# Editing a nanobody against ribosome-binding factor A

The target, ribosome-binding factor A from Gammaproteobacteria: MPPKEFSRARRVADQLRRELAEMLLREVNDPRFAGVTLSEVEVSRDLSHAKVFVTLPADADVTATIKALNNASGYLRRGLAQRLHLRYLPQLRFKHDTALERAHRLSELIDRAVAEDERRGRGPGGRGDGREG

The starting nanobody: QVQLVETGGGLVQAGGSLRLSCAASGNIAGANILGWYRQAPGKQRELVAAISSTGFPIYADSVQGRFTISRDNAKNAVYLQMNSLTPEDTAVYFCNAIYFYSTFDGDHEVYWGQGTQVTVSS

Computed backbone of the complex, before any changes:
């Protein structure tokens, strides 16, 4: 029986968020990353890829900062590997997180999930509203 | 398995307020997205409000500024505070929970409540 990937991807995402945030704050001395704050990390089910959402200071050059983070992703990934002792370490992709983009992303996740659920006959008024075990 | 039960619906006069509650039988703290939908007679179901696991809310334009969604993971509940109600808010309101195996891939489970009627009289 494979590991519980549901729980594993969530745990890895939480670990990455905490450890990468600490690493950026305390260990990486690149002034381009000053004030970068991690908001969310999403990890693929097979643990091969991670999207890292960041917020930036109001006066930051967003394009340049995101590009610098992504150019440094291999370096950051290797540092994380040492901190986490993980057998599988996702490749990192950094994305700017604004309130507008966060709302758009949340809406898209909802729309896709609900549309799929409706196609399977599980929307409001459906029988077996909860999932069978 | 998660069962959701809405309460707090009823009849209210225009300009009034109601607070809907949704109690879960399962662990709601694990839900990535909690939401409220409504469906008026003859209309399609529409999203009213949703809130992420980090507390980030979104609202339909028609309710922005009047409704507030909140979640209380300790009480295993999600709420919808509805103020300045109008007859156009009359609908059956449904609680909804979405659990993702991975938001990266979008793999998910969706759960719905049975609904609670809200009627706003003019």
């Amino acid at each position: 029986m494979p590991p519980k990937e549901f729980s594993r991807a969530r745990r890895v995402a939480d670990q990455l968020r905490r450890e990468l945030a600490e690493m950026l704050l305390r260990e990486v001395n690149d002034p381009r990353f000053a004030g970068v704050t991690l908001s969310e990390v999403e990890v693929s089910r097979d643990l091969s890829h991670a999207k890292v959402f960041v917020t930036l200071p109001a006066d930051a050059d967003v394009t340049a900062t995101i590009k610098a983070l992504n150019n440094a992703s291999g370096y950051l990934r290797r540092g994380l590997a040492q901190r986490l002792h993980l057998r599988y370490l996702p490749q990192l992709r950094f994305k700017h997180d604004t309130a507008l983009e966060r709302a758009h992303r949340l809406s898209e996740l909802i729309d896709r999930a609900v549309a799929e659920d409706e196609r399977r006959g599980r929307g409001p008024g459906g029988r077996g509203d909860g999932r069978e075990g | 398995q998660v069962q959701l039960v809405e309460t707090g619906g009823g009849l209210v006069q225009a300009g009034g307020s109601l607070r809907l509650s949704c109690a879960a039988s399962g662990n709601i703290a694990g839900a990535n997205i909690l939401g409220w939908y409504r469906q008026a007679p003859g209309k399609q179901r529409e999203l009213v409000a949703a809130i992420s696991s980090t507390g980030f809310p979104i609202y339909a334009d028609s309710v922005q500024g009047r409704f507030t969604i909140s979640r209380d993971n300790a009480k295993n509940a999600v709420y919808l505070q509805m103020n300045s109600l109008t007859p156009e808010d009359t609908a059956v309101y449904f609680c909804n929970a979405i659990y993702f195996y991975s938001t990266f891939d979008g793999d998910h489970e969706v759960y719905w409540g049975q609904g609670t009627q809200v009627t706003v009289s003019s």

The site has two main parts. A target helix running from A99 to R120 meets binder I33, F56, I58, I98 and F100, while a target strand and loop, E42 to R45, meet the binder's CDR3 loop at positions 102–105. Numbering is sequential along each chain, following no antibody scheme.

Every structure and outcome here comes from computation, with nothing measured. Each step edits the parent, the best binder so far.

## G30P + I58V + S102H + F104S

Binder G30 and S102 hydrogen-bond to target R10 and V43 respectively, I58 rests on the helix, and F104 spans target E42–S44 and H49–K51. What happens when all four change?

The variant is predicted to bind worse. The binder shifts, neither P30 nor H102 keeps its predecessor's bond, and S104 only grazes target R45. Losing the ring's broad contact may matter, though no edit is isolated.

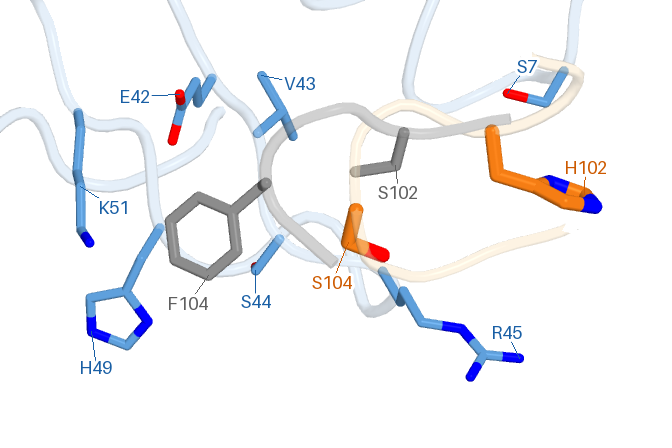
F104S and S102H near target S7, E42–R45, H49 and K51, with old side chains gray, new ones orange and target residues blue. Only one of the repeated predictions is pictured each time, with dashes for its possible hydrogen bonds; the text follows the consensus of the predictions, so the two can differ.

## I33Y

In CDR1, I33 sits against target L106 and I110. How does tyrosine fare there?

The calculation disfavors it. Y33 keeps those partners and adds target L109, so the contacts alone do not explain the result. Perhaps this hydrophobic patch suits a compact side chain.

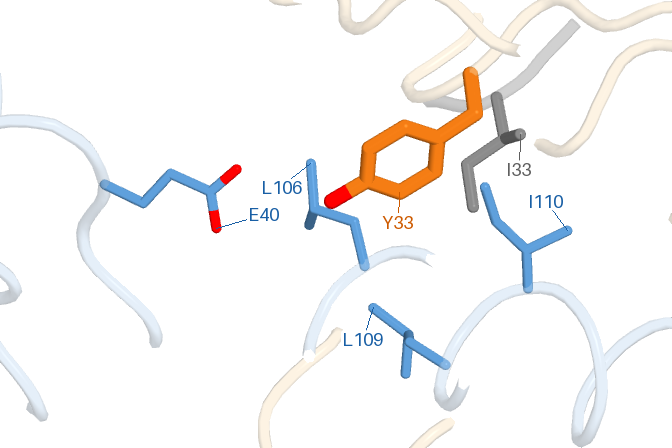
I33Y beside target E40, L106, L109 and I110.

## F56L + I58F + I98F + Y101F

Binder F56, I58 and I98 line the target helix from A99 to A113, while Y101 brushes target A9. What comes of rearranging the rings and dropping a hydroxyl?

Predicted binding is far worse, and no reliable pose emerges. The helix may be sensitive to shape, since its three partners all stay hydrophobic.

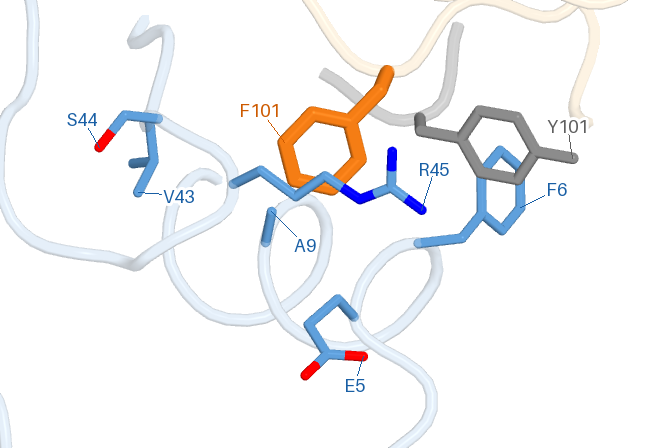
Y101F, with the variant laid onto the parent's pose, near target E5, F6, A9 and V43–R45.

## F56L + S102M

F56, in CDR2, covers target A99, R102 and A103, and binder S102 bonds to the backbone of target V43. What if both become aliphatic?

This pair is strongly disfavored by the calculation, which cannot place the binder with confidence. Methionine lacks serine's hydroxyl and leucine offers less surface than phenylalanine; either could contribute.

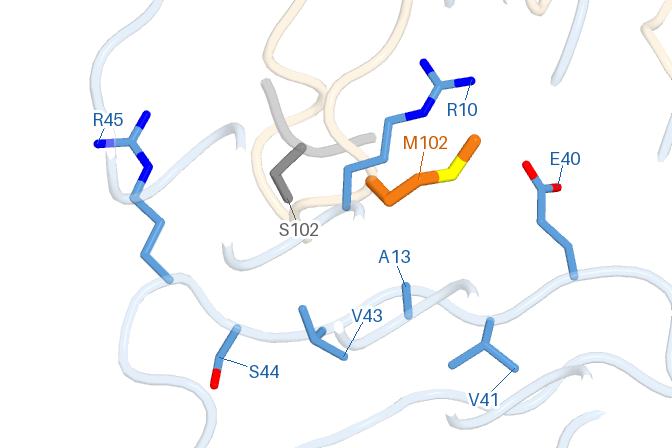
S102M among target R10, A13, E40, V41 and V43–R45.

## F100Q + Y101V + F104R + D105H

Binder F100 touches target L109, Y101 skims target A9, F104 covers the strand, and D105 bonds to the backbone of target R45. How does a rewritten CDR3 compare?

It is predicted to bind worse. The binder moves, and none of the new residues holds a lasting contact. Arginine may be unwelcome near target K51 and R45.

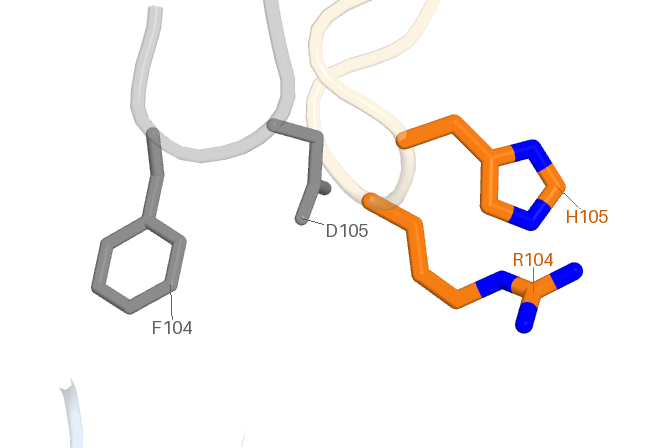
F104R and D105H, with the parent laid onto the new pose and no target residue close enough to draw.

## Y101G + D105Q

Y101 has only its light touch on target A9, whereas binder D105 engages target S44 and the R45 backbone. What follows from replacing just these two?

The calculation favors the parent. In a shifted pose, Q105 loses the backbone bond, and binder S102 and T103 lose their bonds to the strand. Glycine's flexibility or the loss of aspartate could unsettle the loop.

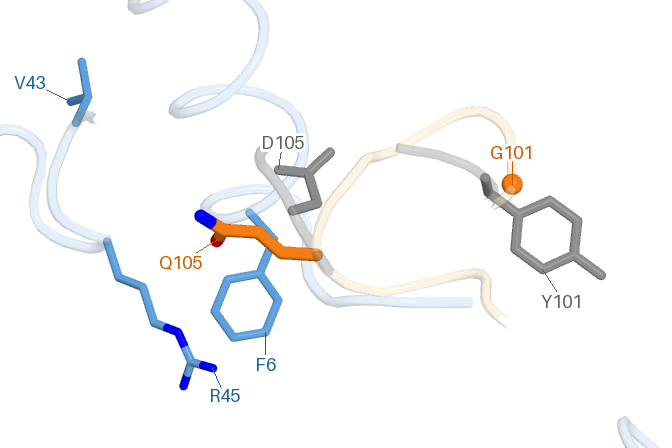
Y101G and D105Q near target F6, V43 and R45, with the parent laid onto the new pose.

## Y101S

And what if Y101, which scarcely reaches target A9, becomes serine with nothing else changed?

This design is predicted to bind better and becomes the parent. S101 makes a backbone hydrogen bond to target S7, and binder T54 gains a bond to target E40. The benefit is probably indirect, with the loop settling differently around a polar, ringless residue.

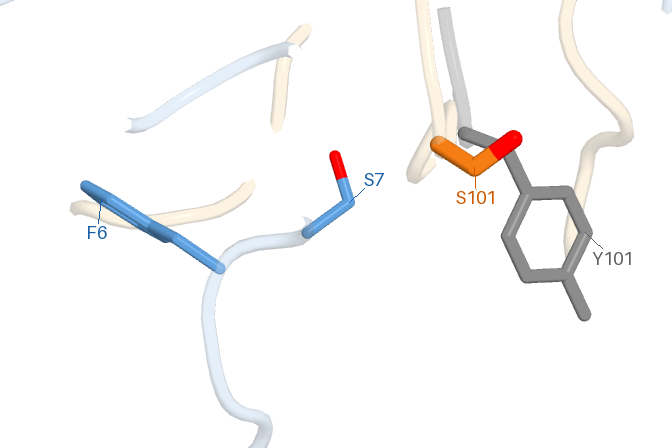
Y101S beside target F6 and S7.

## I33W + E109D

Binder I33 now contacts target L106, L109 and I110, while binder E109 has no stable partner. What do a larger ring and a shorter acid bring?

They bring far worse predicted binding, with no dependable pose. Crowding at 33 would agree with the tyrosine result, but E109D cannot be excluded.

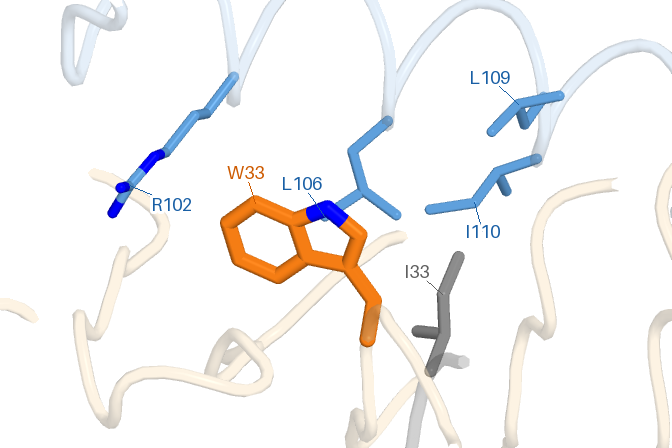
I33W near target R102, L106, L109 and I110.

## S101Q + F104I

S101 bonds through its backbone to target S7, and F104 lies across target E42–S44, H49 and K51. How do glutamine and isoleucine compare?

The calculation favors the pair, and both carry forward. Q101 keeps the backbone bond, I104 retains all those partners except H49, and binder A29 gains a backbone bond to target R10. Position 104 apparently does not need a ring.

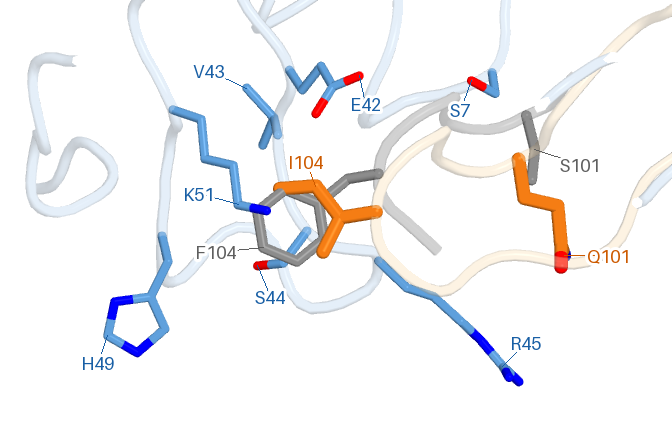
F104I and S101Q with target S7, E42–R45, H49 and K51.

## T54Y + F100Y + H108P + E109V

Binder T54 meets target R17 and E40, F100 touches target L109, H108 leans on target A113 and E116, and E109 pairs with target K4. Where do these four edits lead?

The result is predicted to bind better and is the next parent. Y54 hydrogen-bonds to target D14 and the V41 backbone, and Y100 to target R112 and the L109 backbone. P108 keeps its packing and adds a backbone bond to target R120, while V109 gives up the salt bridge. The tyrosines plausibly help by combining packing with polar reach, though no single edit can take the credit.

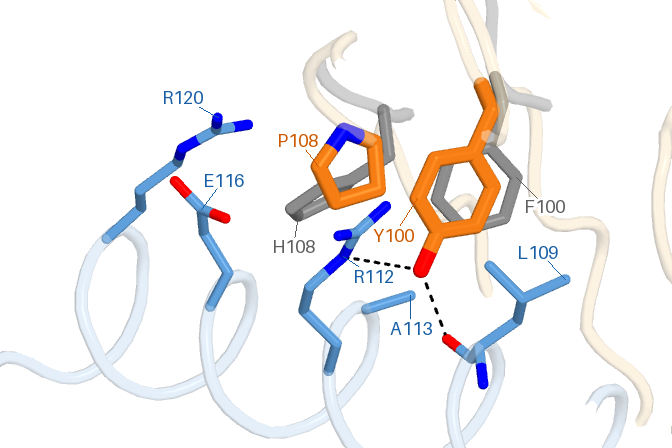
F100Y and H108P against target L109, R112, A113, E116 and R120.

## G106Q

G106, in CDR3, passes lightly by target R45 and R112. What does adding a side chain do?

It makes predicted binding far worse. Q106 bonds to target R45, but the binder repositions and Y54 loses its bonds to target D14 and V41. The loop may depend on a bend that glycine allows.

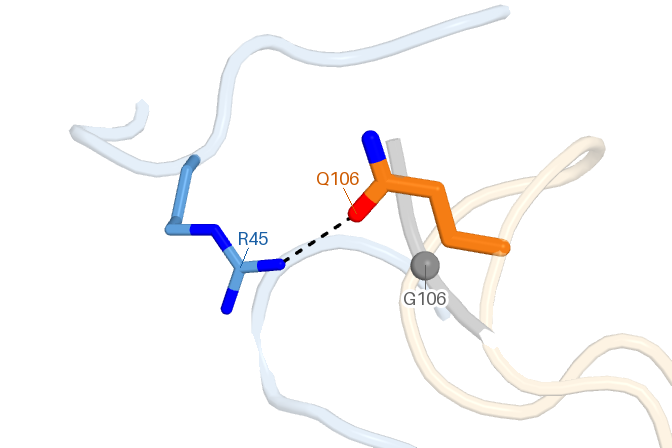
G106Q beside target R45.

## I104N

I104 nestles against target E42–S44 and K51. How does a polar residue of similar size fare among these neighbors?

The calculation strongly disfavors it. N104 bonds to target E42 but loses the other partners as the pose changes. Despite its charges, this patch seems to prefer nonpolar cover, consistent with the serine and arginine variants.

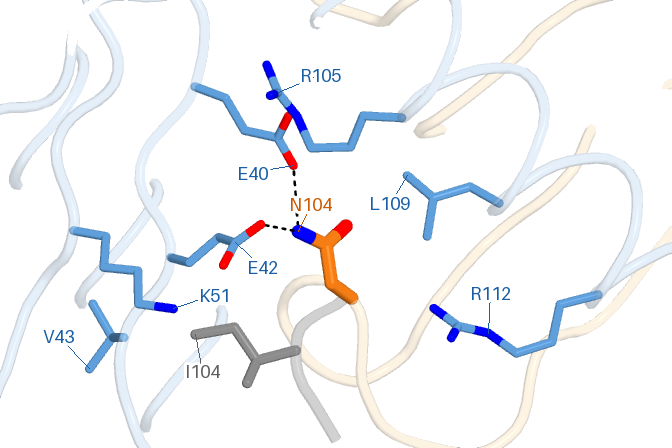
I104N near target E40, E42, V43, K51 and L109.

## N27T + Y54S + F56A + Y100L

Binder N27 has no regular contact, Y54 reaches target D14, R17, E40 and V41, and F56 and Y100 lie along the helix. What happens without the three rings?

The variant is predicted to bind much worse. S54 loses hold, A56 hardly reaches the helix, and L100 keeps only packing against target L109. Lost surface and hydrogen bonds are the likely cost.

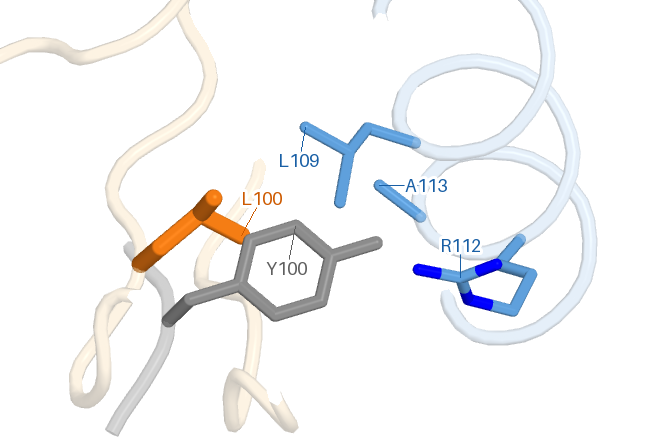
Y100L with target L109, R112 and A113.

## P108L

P108 rests on target A113 and E116, its backbone bonded to target R120. How does the more flexible leucine compare?

It is heavily disfavored by the calculation. L108 contacts target R112 and A113 without the R120 bond, and binder Y100 loses its bond to target L109. Proline may hold the loop in a shape that supports both.

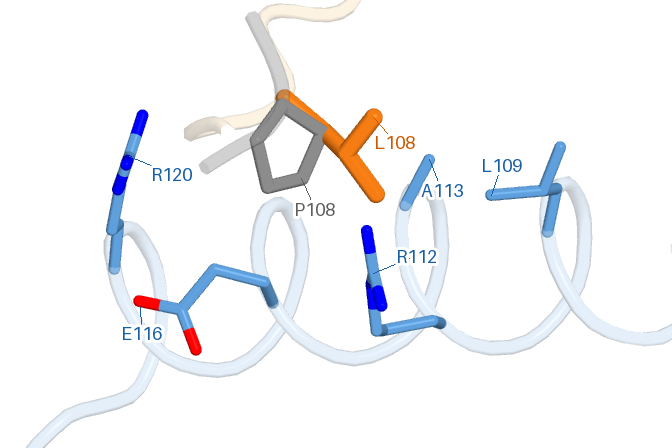
P108L beside target L109, R112, A113, E116 and R120.

## G26R + I58M + T103G + V110I

Binder G26 has no settled partner, I58 and V110 touch the helix, and T103 links target E42 and L109. What results when three residues grow and one shrinks?

Binding is predicted to be far worse. M58 and binder I110 reach more of the helix, but the pose moves and G103 loses both partners. Threonine's bridge between strand and helix may outweigh the added packing.

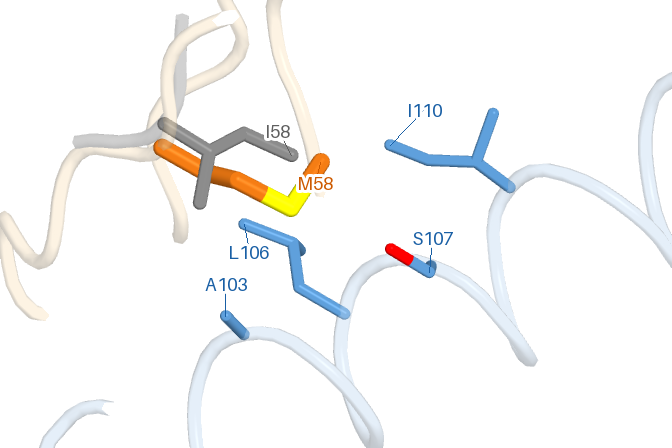
I58M against target A103, L106, S107 and I110.

## Y101Q + F104I + T54Y + F100Y + H108P + E109V

The best design overall carries these six edits and is predicted to bind far better than the start.

Its sequence: QVQLVETGGGLVQAGGSLRLSCAASGNIAGANILGWYRQAPGKQRELVAAISSYGFPIYADSVQGRFTISRDNAKNAVYLQMNSLTPEDTAVYFCNAIYYQSTIDGDPVVYWGQGTQVTVSS

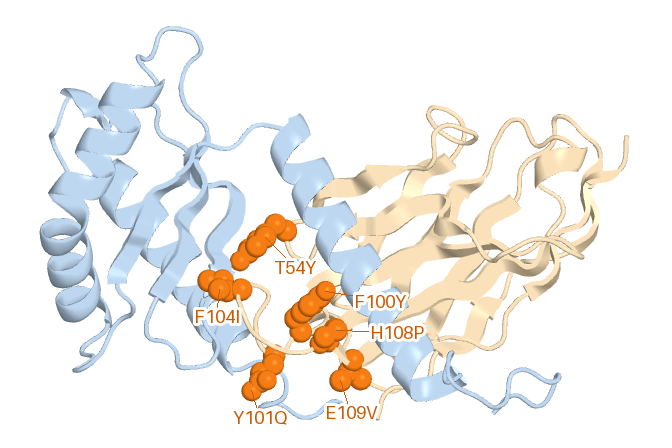
The whole final complex, with the target pale blue, the binder pale orange and side chains that differ from the start as orange spheres.

What, then, does this target want? Along its helix, the predictions favor a binder with branched hydrophobic residues at 33, 58 and 98, phenylalanine at 56 and proline at 108. They favor tyrosines at binder 54 and 100, where a ring can pack while its hydroxyl finds polar partners.

Against the strand and loop, the favored binder keeps short hydrogen-bonding residues at 102, 103 and 105 around a hydrophobic 104, supported by serine or glutamine at 101 and glycine at 106. Single edits back the preferences at 33, 101, 104, 106 and 108; the rest are inferred from combinations.

The predictions discourage large rings at 33, polar residues at 104, and replacing G106 or P108. They also warn against judging an edit by one new hydrogen bond, which can come with losses across the rest of the interface.